A surface that mixes greasy and charged side chains poses a chemical problem: a binder has to cover the nonpolar parts without stranding the charges away from water. The site considered here, on an NAD(P)H-dependent oxidoreductase from Faecalicoccus pleomorphus, was such a surface, and its partner was a helical minibinder of 77 residues. All structures and binding outcomes below were computed, and none came from an assay.

Target sequence: MKKILFIVGSLRKNGFNEQLAKKTEELIGENAQVEYLDWSKVPFFNQDLEANLPVEVQEVKDKVRESDALWIFTPEYNHQIPGPLKNLLDWLSRGAPSVLKDKKVTFSAAGGGSGGANVRDLMMLLLNQMMMDTMNMPNTGIQISMEGFKTGQLVIEGLPLNQLKRQVKAFLDYIA

Starting binder: MKKIIKMAHKAVKFVVGLRLSKNEEEKIARAKKFRKDIKNLSKEEKKAVLKEALEMMRDDEEKYKEEIEILKKVLSE

The two are predicted to dock like this:
Amino acid sequence: MKKILFIVGSLRKNGFNEQLAKKTEELIGENAQVEYLDWSKVPFFNQDLEANLPVEVQEVKDKVRESDALWIFTPEYNHQIPGPLKNLLDWLSRGAPSVLKDKKVTFSAAGGGSGGANVRDLMMLLLNQMMMDTMNMPNTGIQISMEGFKTGQLVIEGLPLNQLKRQVKAFLDYIA
Amino acid sequence: MKKIIKMAHKAVKFVVGLRLSKNEEEKIARAKKFRKDIKNLSKEEKKAVLKEALEMMRDDEEKYKEEIEILKKVLSE
Repeated sequence: MKKILFIVGSLRKNGFNEQLAKKTEELIGENAQVEYLDWSKVPFFNQDLEANLPVEVQEVKDKVRESDALWIFTPEYNHQIPGPLKNLLDWLSRGAPSVLKDKKVTFSAAGGGSGGANVRDLMMLLLNQMMMDTMNMPNTGIQISMEGFKTGQLVIEGLPLNQLKRQVKAFLDYIA
Repeated sequence: MKKIIKMAHKAVKFVVGLRLSKNEEEKIARAKKFRKDIKNLSKEEKKAVLKEALEMMRDDEEKYKEEIEILKKVLSE
């Protein structure tokens, strides 16, 4: 059974991208093992620290190395990749070879207006530059409605739900 | 792993790569690599690859319209 490491790209408890990740895990069901990466204590990237790698960085590198694939769930802040998520990915990209090289990955976004259309494009660019084996499409963007923003609940139904189901099926085939 | 599906993912990577290319030289290099990847596919296999790639991209077709037209041309050669 393949192990997919979920990276929820925001640390806010019960945030929209955590909810998207939980729905995705539900749709995966018994077809893969899902594990959530705990990256909350990863320090700011600093090249001076590479000679004596912080234990928190070593731990996340080990989890990535042990996984068969990654699934990144990212918010879109200022049309960009969130700073903390980018920081995590910068750490993971260090090394020769990095734990990211040729690692299979896909991504999804819960965001405003366009369902994270900008951050999803930026993920394609970034993960390609990091030499990952990226399943770029299908990918899923979920628009957070005004009501969802007020209640804090992510609604995944209709066409977006069907797209997420397609992404799940495609990624399970991709990593098989 | 199904040969057609695996090649369709390479077709999607080609389309995305064209959009991410900095200049014409990078686009030419990506096209050269993709032509090598599909070199031994039959006409029927190329048609199947296109069908699968378009399905993978169906929610993004308008966004990648120009790159998809290039994909169609390369798969029809």

Residues numbered above 100 belong to the target, and all others, including every mutated one, to the binder. In the starting model, the binder's first helix laid His9, Val12, Lys13, Val16 and Leu20 across the target, while residues from its third and fourth helices gathered around target Met137 and Arg166. Each variant was compared with the baseline, the best design up to that point.

The first variant, Glu55→His + Asp59→Trp, was inferior by the score. Glu55, in the third helix, had made a backbone hydrogen bond to target Arg166, and Asp59, in the fourth, a salt bridge to the same arginine. The variant could not be placed confidently on the target, so the cause remained unclear.

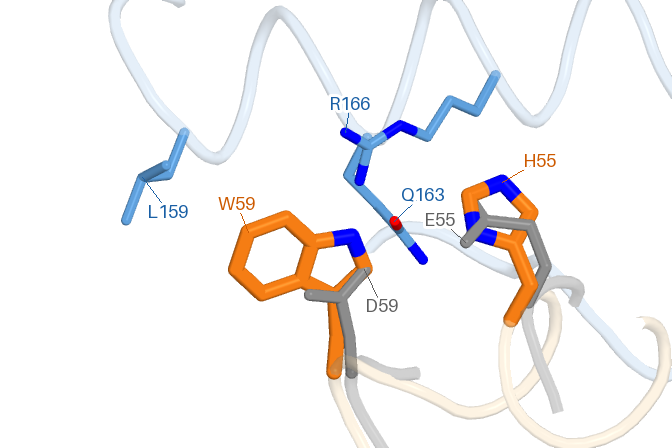
Glu55→His + Asp59→Trp near target Gln163 and Arg166, with old side chains in gray, new ones in orange and target residues in blue. Each close-up shows one of several predicted models, with close polar atoms joined by dashes; a bond that most other predictions lack is treated as absent in the text.

Asp60→Phe left predicted binding about unchanged. This fourth-helix aspartate had touched only Met137, whereas the ring also reached Arg120, Asp121 and Met124. Binder Arg19 and Leu20 gained contacts too, but the Asp59 salt bridge and the packing of Met56 and Arg58 were lost. Gains and losses may have cancelled.

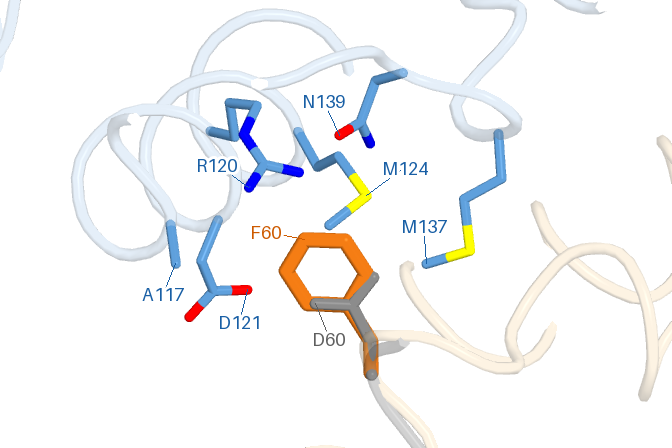
Asp60→Phe among target Arg120, Asp121, Met124 and Met137, with the old binder laid onto the new pose.

Met1→Leu + Asp59→Glu came out level with the baseline. Neither residue at position 1 engaged the target steadily. Glu59 still rested against Gln163 but made no salt bridge to Arg166, which suggested that this ion pair was dispensable.

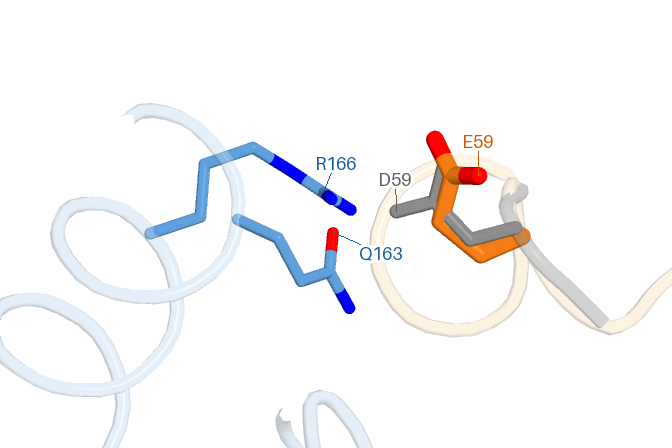
Asp59→Glu beside target Gln163 and Arg166.

Met1→Trp + Arg58→Ser was predicted to diminish binding. Arg58, in the loop before the fourth helix, had lain against target Arg166 despite their like charges. Removing that repulsion might have been expected to help, but no reliable pose emerged to explain the result.

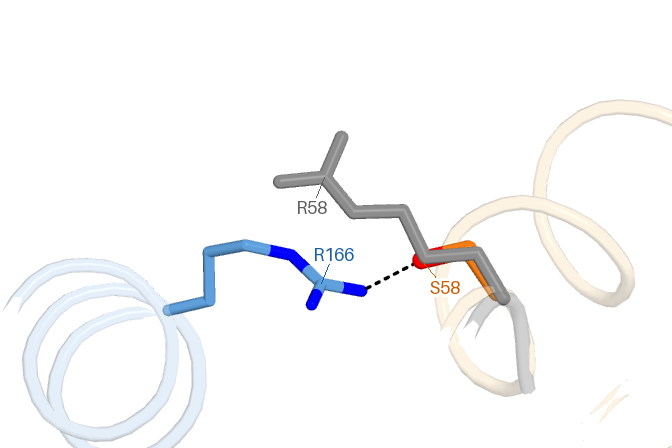
Arg58→Ser near target Arg166.

Val12→Ile + Asp60→Phe was superior by the score and became the baseline. Isoleucine, one carbon larger than valine, kept the first helix against Met137 and also reached Asn136. Phe60 spread over Arg120, Asp121, Met124, Met137 and Asn139, where a flat ring could cover both methionine and the nonpolar stems of charged side chains. The side-chain contacts with Arg166 again disappeared. Since Phe60 alone had not sufficed, the mutations may have worked together.

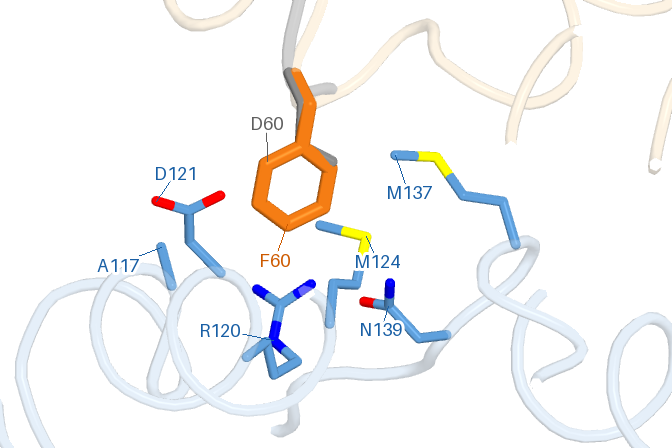
Asp60→Phe among target Arg120, Asp121, Met124, Met137 and Asn139, with the old binder laid onto the new pose.

With Ile12→Val + Met56→Leu, the score hardly moved. Val12 gave up Asn136, which binder Val16 picked up, and Leu56 settled against Met137, which Met56 had only grazed. Isoleucine was therefore not indispensable, perhaps because packing nearby could stand in for it. The baseline kept Ile12 and Met56.

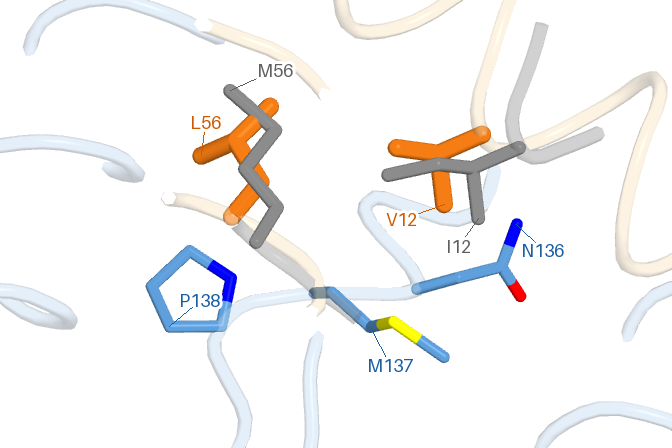
Ile12→Val + Met56→Leu beside target Asn136, Met137 and Pro138.

Ile12→Tyr + Leu20→Val was predicted to diminish binding sharply. Ile12 had fitted against Asn136 and Met137, and Leu20, farther along the first helix, against Leu125, Asn128 and Gln129. Tyrosine may have been too bulky, or valine too short, but without a trustworthy pose neither idea could be checked.

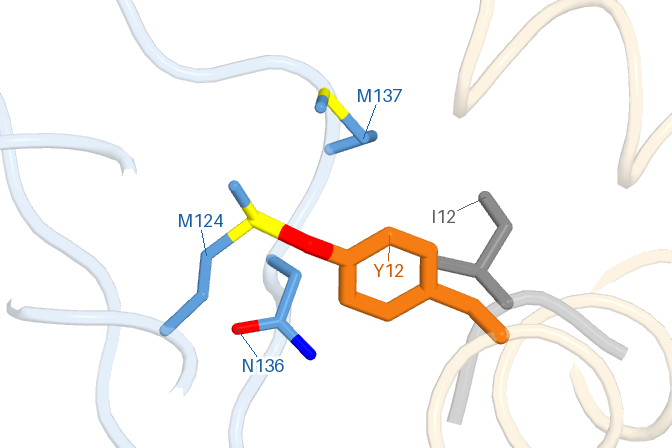
Ile12→Tyr near target Met124, Asn136 and Met137.

Arg58→Gly + Lys63→Arg proved far superior by the score, and both mutations were carried forward. Position 58 had no steady target contact before or after. In the fourth helix, Arg63 kept the lysine's salt bridge to Asp121 while adding a hydrogen bond to Asn118 and packing against Ala117. Arginine's broad guanidinium group can serve several partners at once, a plausible source of the gain, although glycine may also have eased the loop's turn.

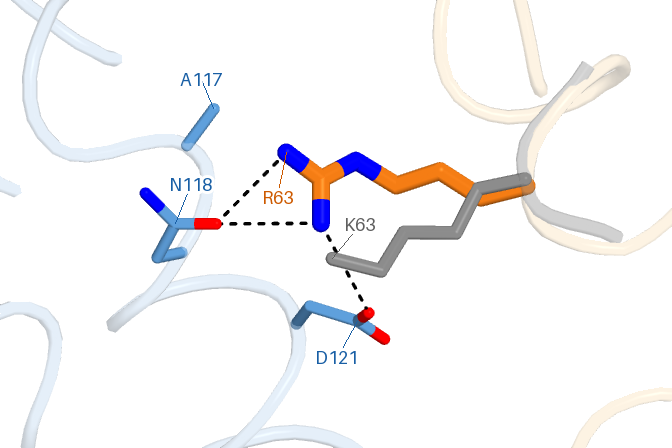
Lys63→Arg beside target Ala117, Asn118 and Asp121.

His9→Arg, on its own, was far inferior by the score. The histidine had nestled against Met135 and Tyr174. Arginine stayed on Tyr174 and formed a salt bridge with Asp173, but it left Met135, and binder Lys13 lost its bonds to Asp133 and Tyr174. The new ion pair apparently could not repay the disruption of the existing arrangement.

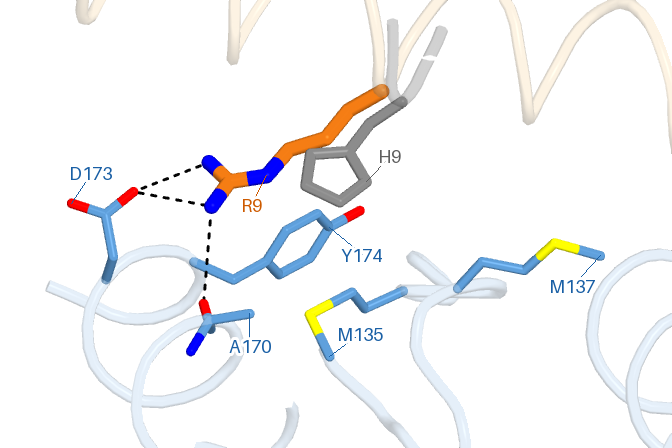
His9→Arg near target Met135, Asp173 and Tyr174.

Lys13→Arg made no appreciable difference to predicted binding, so lysine stayed. Arginine preserved the salt bridge to Asp133 and the hydrogen bond to Tyr174, and added one to the backbone of Thr134. Either long, positive side chain seemed to meet the needs of this spot.

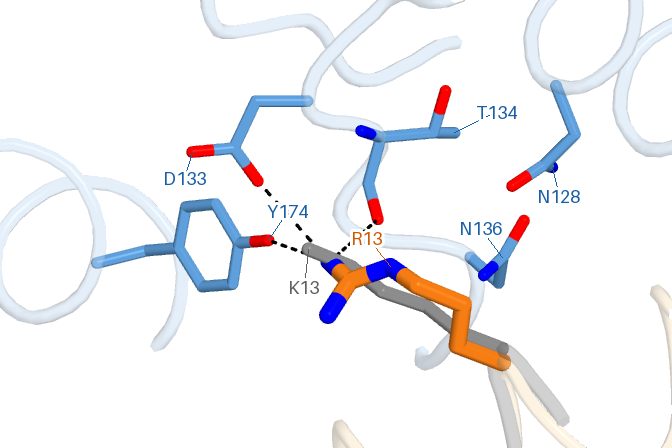
Lys13→Arg beside target Asp133, Thr134 and Tyr174.

Glu61→Gly was predicted to boost binding and entered the baseline. Neither residue at this fourth-helix position touched the target steadily, though neighboring Phe60 regained contact with Asn139. Glycine may have let the helix adjust around the ring, but direct contacts did not explain the improvement.

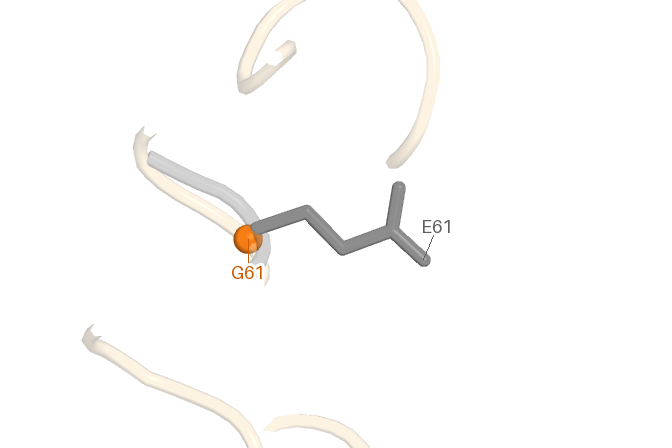
Glu61→Gly, with no target residue close enough to be drawn.

For Leu20→Gly + Arg63→Lys, the prediction was greatly diminished binding. Glycine, lacking a side chain, merely brushed Leu125 and abandoned Asn128 and Gln129. Lys63 lost both the Asp121 salt bridge and the Asn118 hydrogen bond. Binder Met1 found new contacts with Asp173 and Tyr174, but two established anchors had weakened together, and their shares of the loss could not be separated.

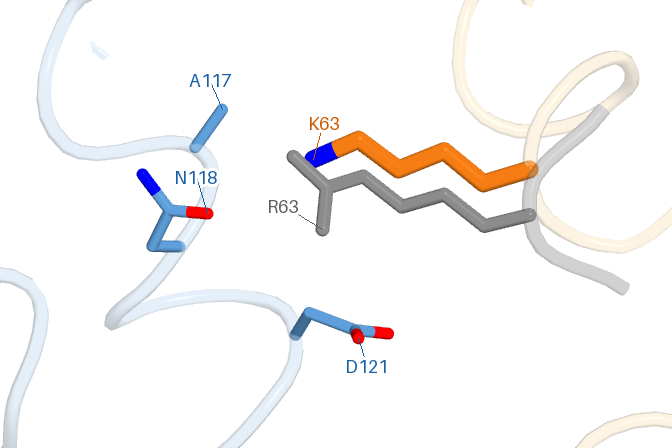
Arg63→Lys beside target Ala117, Asn118 and Asp121.

Arg19→His + Phe60→His was also far inferior by the score. His19 lay against Leu125 as the arginine had, whereas His60 retained only Met137 from phenylalanine's broad footprint. The smaller, more polar ring at position 60 was thus the likelier cause.

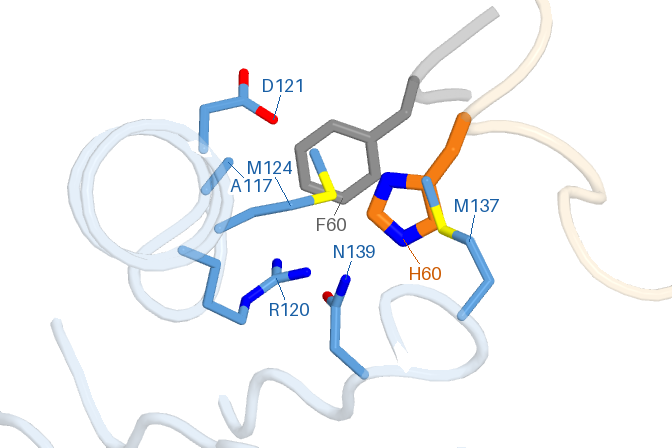
Phe60→His among target Arg120, Asp121, Met124 and Met137.

Met56→Glu + Phe60→Tyr was predicted to diminish binding considerably. Glu56 traded a glancing contact with Met137 for a salt bridge to Arg166. Tyr60 hydrogen-bonded to Arg120, touched Ala117 and kept both methionines, but no longer packed against Asp121 or Asn139. Polar groups must shed water to pair up, and these new bonds may not have covered that cost.

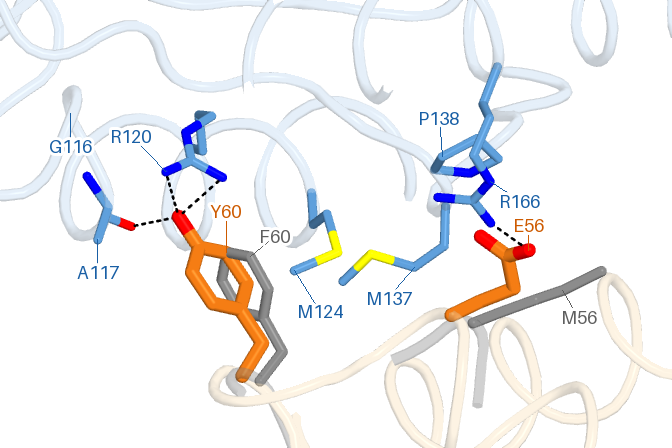
Met56→Glu + Phe60→Tyr near target Arg120, Met124, Met137 and Arg166.

Phe60→Tyr + Glu62→Lys was inferior by the score. Position 62 had no steady contact with either charge. This time Tyr60 hydrogen-bonded to the side chain and backbone of Asp121, while losing Arg120 and Asn139. In both tyrosine variants, the hydroxyl seemed to find a partner at the expense of ring packing, though neither tested tyrosine alone.

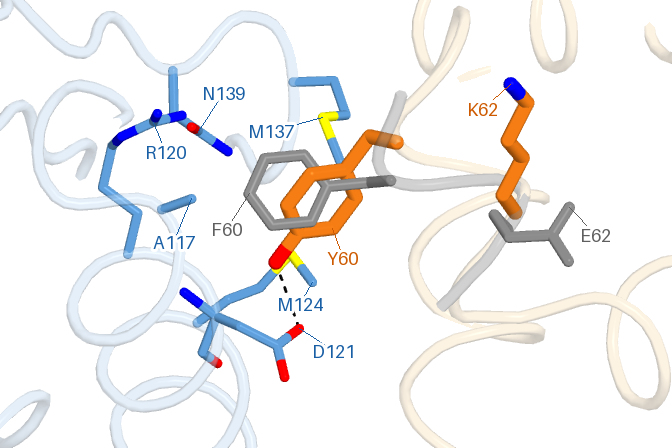
Phe60→Tyr + Glu62→Lys, shown with target Arg120, Asp121, Met124 and Asn139.

Leu20→Glu + Phe60→Leu was predicted to diminish binding steeply. Glu20 hydrogen-bonded to Asn128 but lost Gln129 and put a charge beside the nonpolar Leu125. Leu60 touched Ala117, Arg120 and Met137, missing Asp121, Met124 and Asn139. Several first-helix contacts also slipped, and a new salt bridge from binder Asp59 to Arg120 did not compensate. Being hydrophobic may not have been enough at position 60, although Glu20 could have caused much of the loss.

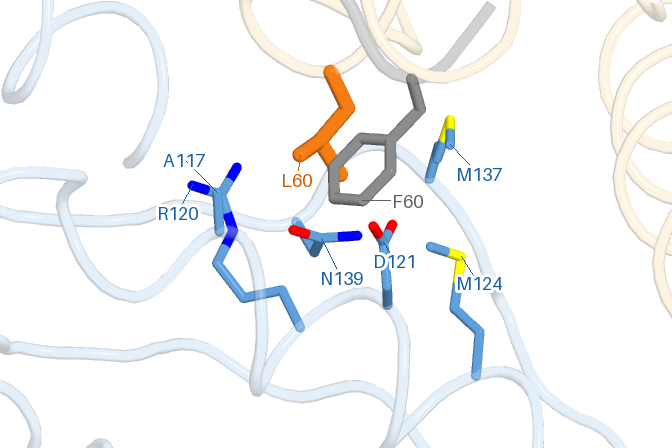
Phe60→Leu among target Ala117, Arg120, Met124 and Met137.

The best design overall was the baseline established by Glu61→Gly, carrying Val12→Ile + Arg58→Gly + Asp60→Phe + Glu61→Gly + Lys63→Arg. It was far superior to the start by the score, and its interface was modelled with confidence.

Final binder: MKKIIKMAHKAIKFVVGLRLSKNEEEKIARAKKFRKDIKNLSKEEKKAVLKEALEMMGDFGERYKEEIEILKKVLSE

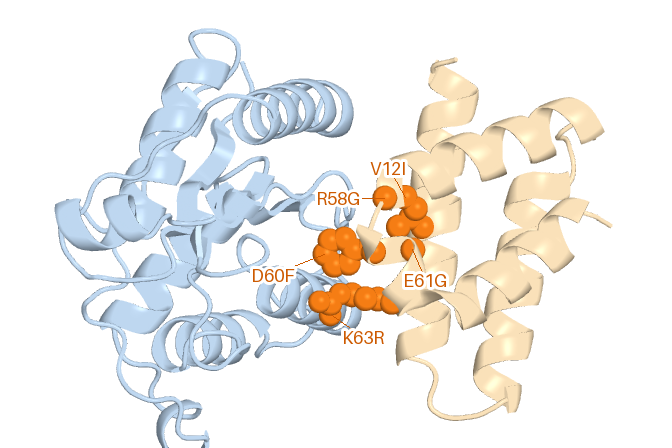
The whole final complex, with the target in pale blue, the binder in pale orange and the side chains that differ from the start as orange spheres.

For this target, the predictions favored a nonpolar center flanked by well-placed positive charges. On the binder's first helix, that meant histidine at 9 against Met135 and Tyr174, isoleucine or valine at 12 against Met137, and lysine or arginine at 13 for Asp133. Val16 covered Met124, while Arg19 and Leu20 covered Leu125. On the fourth helix, they favored phenylalanine at 60 across Met124 and Met137, and arginine at 63 for Asn118 and Asp121, with Met57 and Tyr64 completing the packing nearby. Glycine at 61 helped without a steady contact, and glycine at 58 accompanied the large gain with Arg63.

The predictions argued against arginine at 9 and, less certainly because the mutations came in pairs, against tyrosine at 12, a shorter or charged residue at 20, and histidine, tyrosine or leucine at 60. A salt bridge to Arg166 was unnecessary, and new hydrogen bonds or ion pairs were generally a poor trade when existing packing was lost with them.